How can a protein grip a surface that mixes charged side chains, exposed backbone and only small nonpolar patches? Polar groups give up water when they are buried, so a binder must offer well-placed partners in return. That is the problem posed by this site, which spans helices, loops and strands on an anti-anti-sigma factor from Thermomonosporaceae. All structures and binding effects described here are computed, and none has been measured.

The target, possibly one domain of the full protein: MTVWRITDGEGGLDSGARAAAPRYDIVEHDTALLRIAAASASPRLQMSGEIDVSNAPDVGNALHAAQARMPGDLHVDLTAVEFVDVAGLRAFTKAARDLDEHGRLLVLHAVSPHIDRLFAMIGWHTSPGLQIHCRPRR

The starting binder, a nanobody: EVQLVESGGGLVQAGGSLGLSCSASGLISSIESTGWYRQAPGKQREFVARIRSDGSIKYADTVKGRFTISRDNAKNTVYLQMNSLKPEDTAVYYCSSVLYSAPRYWGQGTLVTVSS

The two are predicted to dock like this:
Amino acid sequence: MTVWRITDGEGGLDSGARAAAPRYDIVEHDTALLRIAAASASPRLQMSGEIDVSNAPDVGNALHAAQARMPGDLHVDLTAVEFVDVAGLRAFTKAARDLDEHGRLLVLHAVSPHIDRLFAMIGWHTSPGLQIHCRPRR
Amino acid sequence: EVQLVESGGGLVQAGGSLGLSCSASGLISSIESTGWYRQAPGKQREFVARIRSDGSIKYADTVKGRFTISRDNAKNTVYLQMNSLKPEDTAVYYCSSVLYSAPRYWGQGTLVTVSS
Repeated sequence: MTVWRITDGEGGLDSGARAAAPRYDIVEHDTALLRIAAASASPRLQMSGEIDVSNAPDVGNALHAAQARMPGDLHVDLTAVEFVDVAGLRAFTKAARDLDEHGRLLVLHAVSPHIDRLFAMIGWHTSPGLQIHCRPRR
Repeated sequence: EVQLVESGGGLVQAGGSLGLSCSASGLISSIESTGWYRQAPGKQREFVARIRSDGSIKYADTVKGRFTISRDNAKNTVYLQMNSLKPEDTAVYYCSSVLYSAPRYWGQGTLVTVSS
């Protein structure tokens, strides 16, 4: 199984080669609706489930904690996230704006086509500090 | 592919000035922003300044008022003018560029040493 590789941060990871999966050893949020885990060794998070107004603050808090813990661009694996409402989108754009103030990016990986279209429809895909990478086919 | 080459590093006395340059080559039309970062021995790399393709600029609080970032689009070069240098500004300075939907690129770094 191919794991998404985050190409920025410590150690100069190679974007063209397969790498070991990040260890997500910090649990930031864990409910029936949404799980958020962070890596202690790199500026990476993984989210699974659905993001809406009920948990968007938890997304924001997890992003804030991760950016404070490690330098470099912050990477979020959204492979297992199929739904995000406007409150969730705003949590991401706010975090991206905060990171941009310090020359850092928020990089969203494996964004579903639906979520990508939502960002584009409201014009937030070009938010300062935000970079969106859509899911590969299959 | 983008290549970034820094120049202008060296030894300078405290209170002095130094100008750094970052020349970009390759697929430079895709560059969305270029910035300067520095790493002192035993410390984490930290942000210094960046300039976006739309001209907007940000500085770290520690350098505001002393450092100036600028860009010459005709030469594909981004500059960092450093004035009122302090010993704590001693570091390897890296140029970095961000592209749309591509990895961040880094230069090799140039050493700046500020002596008392």

Numbering runs sequentially along each chain, with no antibody scheme. At the start, binder R50 and K58 in CDR2 form salt bridges with target D100 and E101, while CDR3 lies against target L105 and Q131.

## Candidate 1

V98T, Y100S and A102V all alter CDR3, where V98 rests against target L105, Y100 grazes target Q131, and A102 grazes target Q131 and H133. The combination is predicted to bind worse and is dropped. The binder shifts, but T98 still meets target L105 and the other two contacts stay faint, so the contacts do not explain the loss.

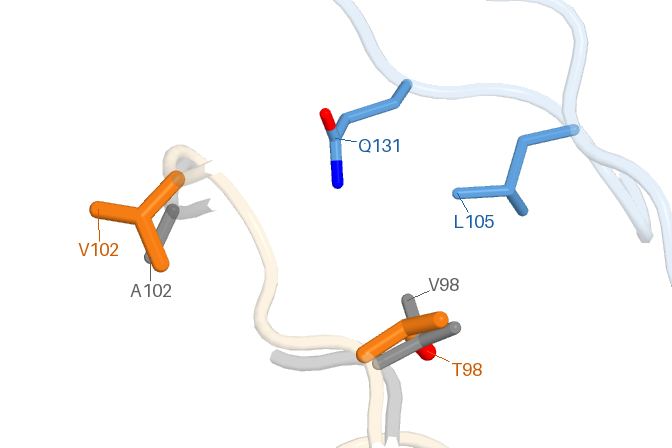
A102V and V98T near target L105 and Q131, with old side chains gray, new ones orange and target residues blue. Only one of the repeated predictions is pictured each time, with dashes for its possible hydrogen bonds; only those that persist from model to model count as bonds in the text.

## Candidate 2

R50N replaces the arginine paired with target D100. It comes with A102S, at a faint contact with target Q131 and H133, and P103S, at a position with no stable contact. These mutations are predicted to be severely damaging, and the starting design stays. No reliable binding pose emerges. Losing the salt bridge is a plausible cause, though removing proline may also loosen CDR3.

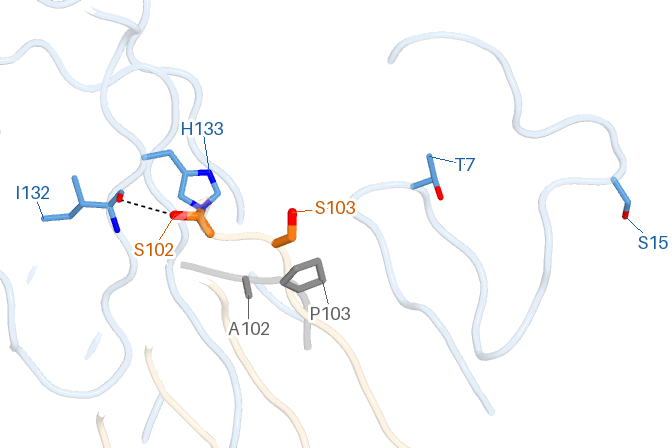
A102S and P103S with target T7, S15, I132 and H133.

## Candidate 3

The mutations are E32K, L99F, S101T and A102R. Binder E32 has no lasting contact, L99 makes a backbone hydrogen bond to target Q131, and S101 and A102 only brush the target's Q131–H133 strand. The set is predicted to be advantageous and becomes the best design so far.

In a shifted pose, K32 hydrogen-bonds to the backbone of target S127 and L130. F99 keeps the bond to target Q131, while T101 and R102 add backbone bonds to target H133 and Q131, respectively. Binder R52 and Y100 settle against target P128 and T126. Lysine can donate hydrogen bonds to backbone carbonyls where glutamate cannot, which probably helps, although no mutation is tested alone.

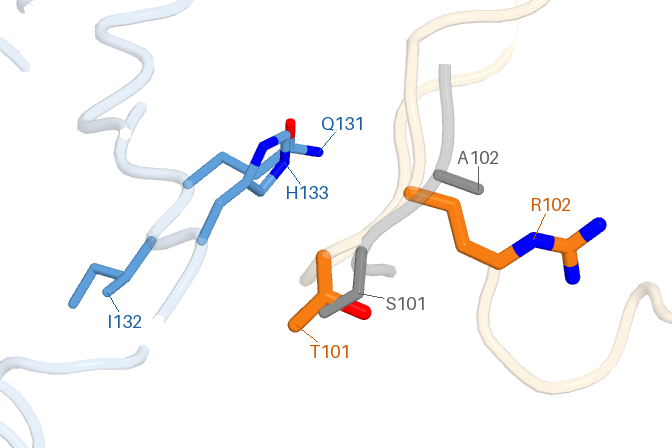
S101T and A102R beside target Q131, I132 and H133.

## Candidate 4

S30R changes a residue with no stable contact, K32Y the lysine bonded to target S127 and L130, and T101S the threonine bonded to target H133. This candidate is predicted to bind worse and is set aside.

The pose moves, Y32 bonds to the backbone of target G129 instead, and S101 only skims the strand. Binder R52, Y100 and R102 lose interactions with target D100, T126 and Q131, respectively. A tyrosine hydroxyl probably cannot bridge several carbonyls as lysine does.

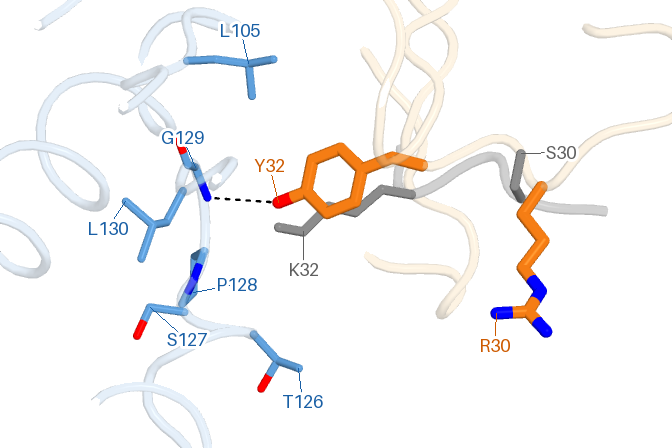
K32Y and S30R with target L105 and T126 through L130.

## Candidate 5

S30R now accompanies S33Y and R50Y. Neither serine holds a contact, while R50 pairs with target D100. Predicted to bind better, this candidate takes over as the best design so far.

As the binder repositions, Y50 both lies against target D100 and hydrogen-bonds to it, and Y33 bonds to the backbone of target G103. R30 has no stable partner. The tyrosines are the likelier contributors, and they suggest that a neutral hydrogen-bond donor can stand in for a salt bridge here.

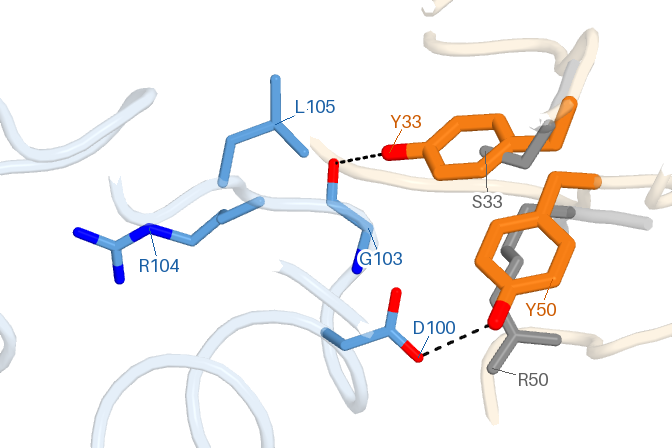
R50Y and S33Y near target D100, G103, R104 and L105.

## Candidate 6

K58N, V98L, Y100H and Y105M come next. K58 forms a salt bridge with target E101, V98 rests on target L105, Y100 now grazes target Q131 and I132, and Y105 has no regular contact. Together they are predicted to be highly damaging, and none is kept. With no dependable pose the cause is uncertain, but asparagine cannot maintain the charge pair.

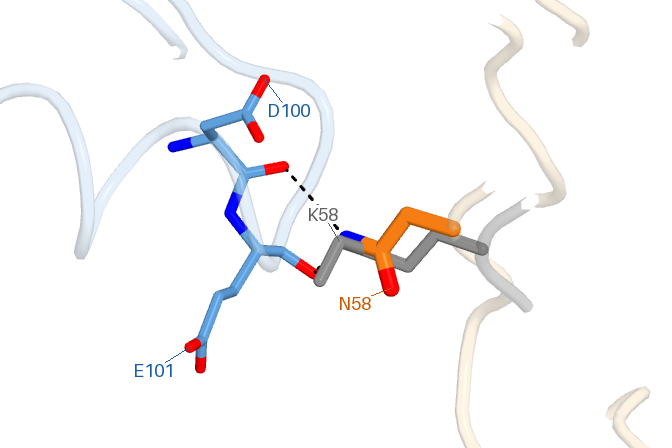
K58N beside target D100 and E101.

## Candidate 7

This candidate combines K32Y, Y50R, S56G and T101S. K32 bonds to target S127 and L130, Y50 to target D100 and T101 to target H133, while S56 has no steady partner. It is predicted to bind much worse and is discarded.

In the altered pose, R50 regains its salt bridge and binder Y33 meets target L105. However, Y32 only brushes the target loop, S101 loses contact, and binder R102 loses its bond to target Q131. As in candidate 4, pairing K32Y with T101S appears to undo the backbone hydrogen bonding.

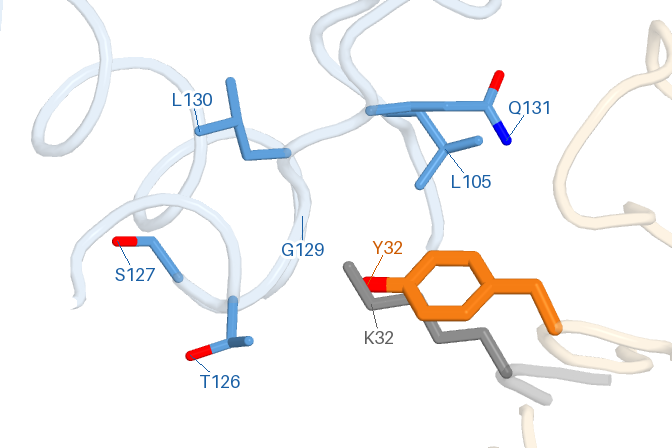
K32Y among target L105, T126, S127, G129, L130 and Q131.

## Candidate 8

Y50R changes the partner of target D100, while F99L, T101R and R102A change the residues making backbone bonds to target Q131 and H133. The result is predicted to bind worse, so candidate 5 stands.

The pose shifts, and R50 and R101 form salt bridges with target D100 and D116, with R101 also bonding to the backbone of target I132. L99 and A102 keep their bonds to target Q131, but binder Y33 trades its bond to target G103 for contact with L105. The added salt bridges may not repay the cost of stripping water from their charges.

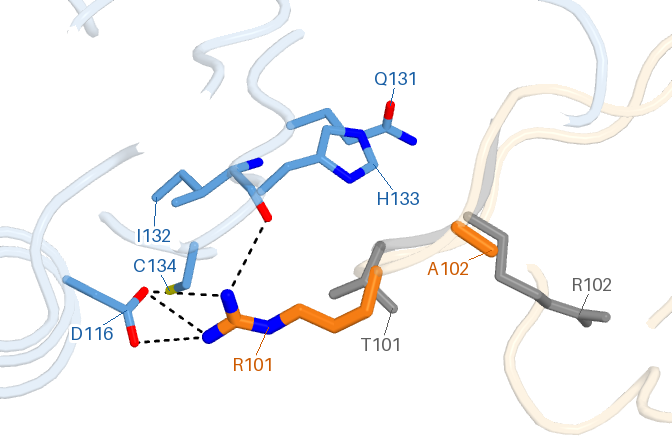
T101R and R102A with target D116 and Q131 through C134.

## Candidate 9

K58S, F99P and P103S replace residues that, in turn, pair with target E101, bond to target Q131 and now rest against target W4. The trio is predicted to be very damaging and goes no further. P99 keeps the backbone bond and binder Y33 gains contact with target L105, but neither serine holds a partner. Those lost contacts may explain the result, as may the effect of moving a proline within CDR3.

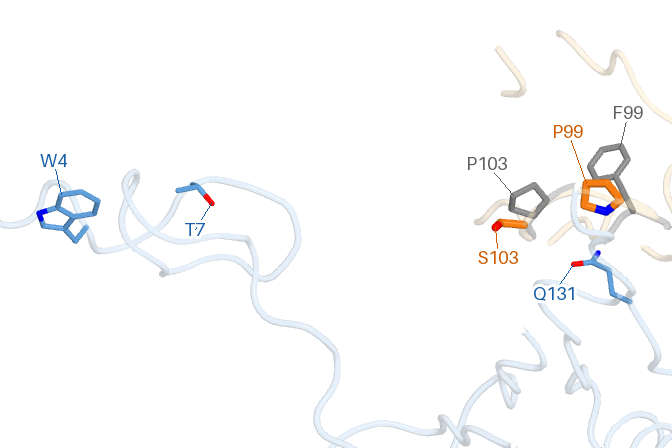
P103S and F99P with target W4, T7 and Q131.

## Candidate 10

Y33I, Y50L, K58G and V98I alter the partners of target G103, D100, E101 and L105, respectively. This design is predicted to bind far worse and is not retained. No convincing pose is found. The first three replacements all lack side-chain hydrogen bonding, so they probably leave a polar patch of the target unsatisfied.

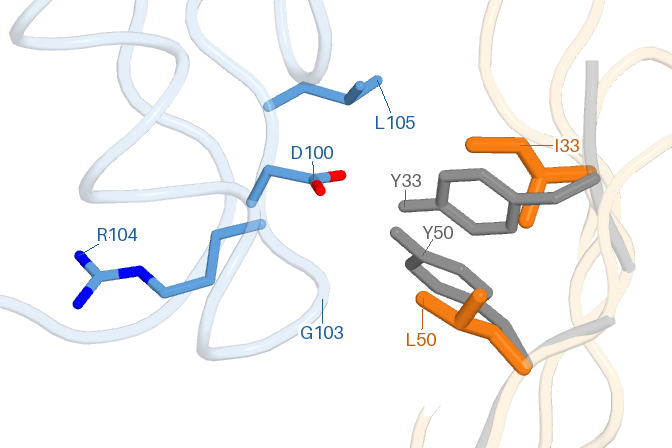
Y50L and Y33I overlaid on the earlier design's pose, near target D100, G103, R104 and L105.

## Candidate 11

Y33S, Y50R and R102A restore starting residues at positions that hydrogen-bond to target G103, D100 and Q131. The reversal is predicted to be strongly damaging, leaving the best design so far unchanged.

In a shifted pose, R50 pairs with target D100, A102 keeps its backbone bond and binder R45 meets target W4, but S33 has no stable contact. That points to a role for Y33, without isolating it.

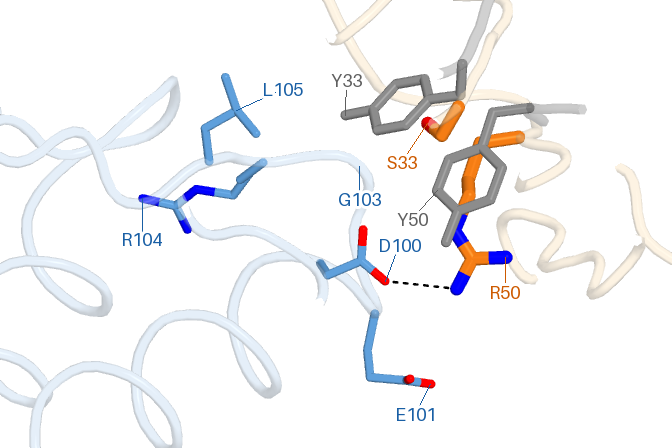
Y50R and Y33S near target D100, E101 and G103 through L105.

## Candidate 12

Y50H, R52Y and K58E remodel CDR2. Y50 bonds to target D100, R52 lightly touches target D100 and P128, and K58 pairs with target E101. The mutations are predicted to be advantageous, and all three enter the best design so far.

The binder moves so that E58 pairs with target R97, H50 hydrogen-bonds to target D100, and Y52 grazes target T126 and P128. Binder K32 adds a bond to the backbone of target H125 and rests on T126, while binder Y33 switches from target G103 to D100. Binder Y37 gives up its bond to target G103, and Q44 its contact with target P71. The charge reversal probably works because the same target helix offers both an acid and a base, though any benefit may come from the whole rearrangement.

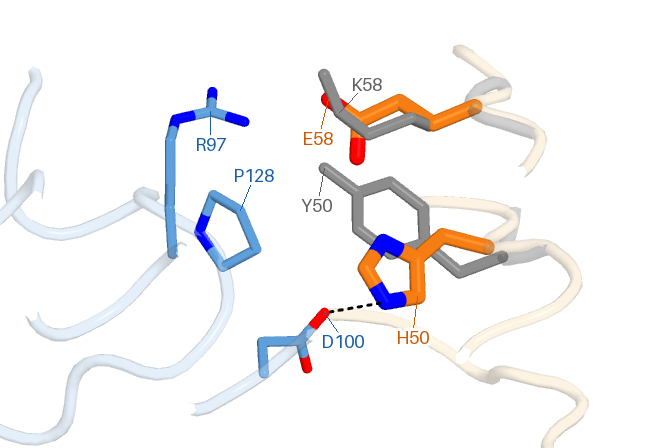
Y50H and K58E with target R97, D100 and P128, the earlier binder overlaid on this candidate's pose.

## Candidate 13

Here the mutations are Y52I, E58Q, F99L and R104E. Y52 grazes target T126 and P128, E58 pairs with target R97, and F99 bonds to target Q131. Binder R104 forms a salt bridge with target D100, bonds to target G103 and lies against G103 and L105. The candidate is predicted to bind much worse and is dropped. It has no trustworthy pose, plausibly because two charge pairs vanish and E104 would repel target D100.

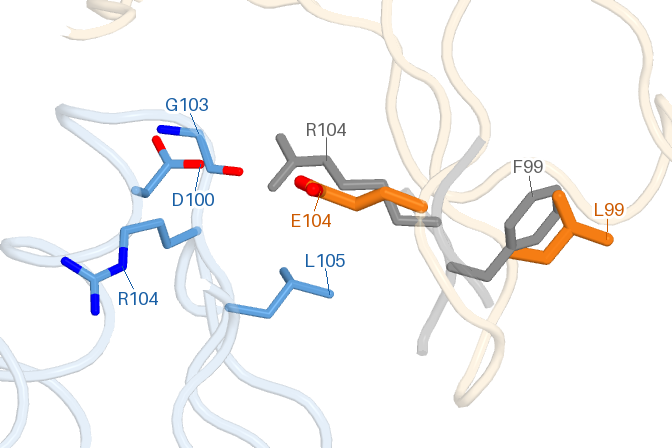
Binder R104E and F99L overlaid on the earlier design's pose, with target D100, G103, R104 and L105.

## Candidate 14

K32R changes the lysine bonded to the backbone of target H125, S127 and L130, while F99V and T101I change residues bonded to target Q131 and H133. This set is predicted to be severely damaging and is rejected. No pose is reliable. Arginine keeps the charge, but its broad, flat tip may not fit where lysine's compact one does. The CDR3 mutations could equally be responsible.

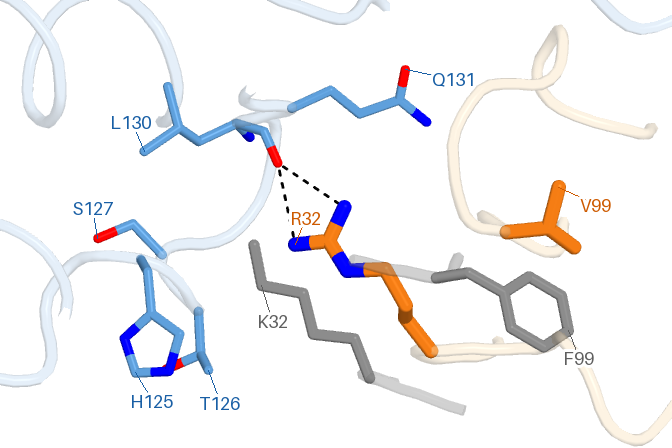
K32R and F99V with target H125, T126, S127, L130 and Q131.

## Candidate 15

Y33F, V98P and Y100V are made together. Y33 hydrogen-bonds to target D100 and G129 and rests on P128, V98 now only brushes target L105, and Y100 lies against target H125 and T126. Predicted to bind far worse, the candidate is left behind. Its placement is uncertain. Phenylalanine lacks the bonding hydroxyl, proline restricts the backbone and valine offers less surface, any of which could matter.

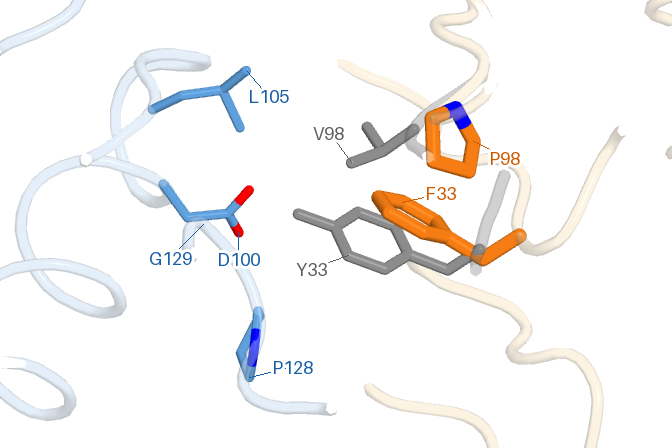
Y33F and V98P overlaid on the earlier design's pose, near target D100, L105, P128 and G129.

## Candidate 16

Y52W, Y100L, T101Y and R102N affect, in order, a light contact with target T126 and P128, packing against target H125 and T126, and backbone bonds to target H133 and Q131. They are predicted to be highly damaging and are not carried forward.

W52 bonds to the backbone of target T126 and rests on P128, N102 keeps its bond, and binder V98 closes onto target L105. Yet L100 and Y101 only skim the target strand, and binder K32 loses its bond to target S127. These losses seem to outweigh the new contacts.

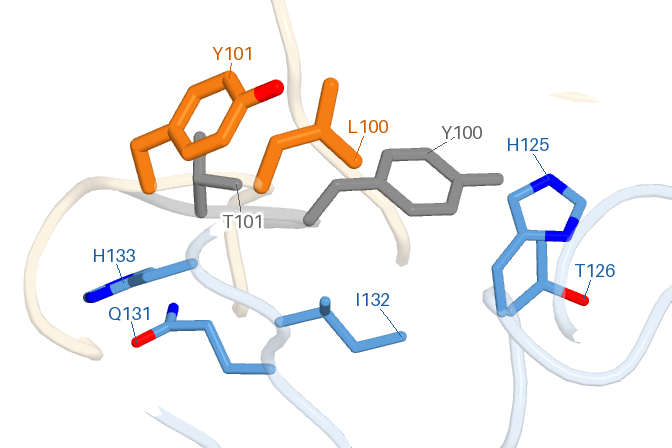
Y100L and T101Y with target H125, T126 and Q131 through H133.

## Candidate 17

K32Y, H50R and E58R replace the residues that engage the target's H125–L130 backbone, D100 and R97, respectively. The combination is predicted to bind much worse and is not kept. No credible pose results. Tyrosine probably cannot reproduce lysine's three hydrogen bonds, and R58 would face a like charge in target R97.

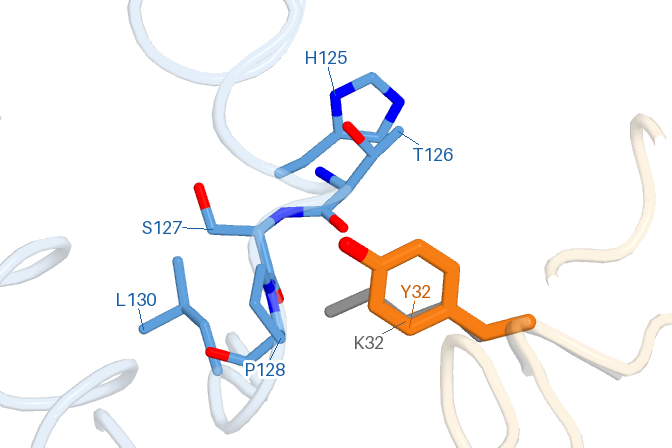
K32Y overlaid on the earlier design's pose, among target H125 through P128 and L130.

## What this target wants

Candidate 12 is the best design overall. Its modelled interface is confident, and it is predicted to bind far better than the start, from which it differs by S30R, E32K, S33Y, R50H, R52Y, K58E, L99F, S101T and A102R.

Its sequence: EVQLVESGGGLVQAGGSLGLSCSASGLISRIKYTGWYRQAPGKQREFVAHIYSDGSIEYADTVKGRFTISRDNAKNTVYLQMNSLKPEDTAVYYCSSVFYTRPRYWGQGTLVTVSS

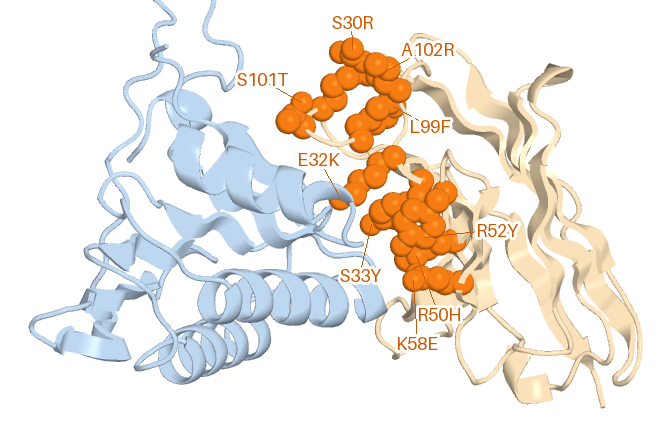
The whole final complex, with the target pale blue, the binder pale orange and side chains that differ from the start as orange spheres.

Because mutations always come in groups, preferences at single positions are inferences. The predictions favor lysine at binder position 32, where one ammonium group reaches the backbone of target H125, S127 and L130. They also favor surrounding target D100 with hydrogen-bond donors, namely binder Y33, Y37 and H50, plus the positive charge of binder R104. Position 58 appears to need a charge matched to the pose: glutamate for target R97 here, or lysine for target E101 in the earlier arrangement.

In CDR3, F99, T101 and R102 make backbone hydrogen bonds to target Q131 and H133, and the ring of Y100 covers target H125 and T126. The bonds at 99 and 102 survive several substitutions, whereas only threonine at 101 shows the bond to target H133. Framework residues Q44, R45, F47 and W106 complete the interface along target E101 to G103.

The predictions disfavor combinations that put tyrosine or arginine at 32, strip the polar groups from 33 and 50, return arginine to 50, neutralize 58, make 104 acidic or replace Y100 and T101. Above all, they favor keeping the backbone hydrogen bonds and the partners of target D100 together, since an extra salt bridge is no guarantee of better predicted binding.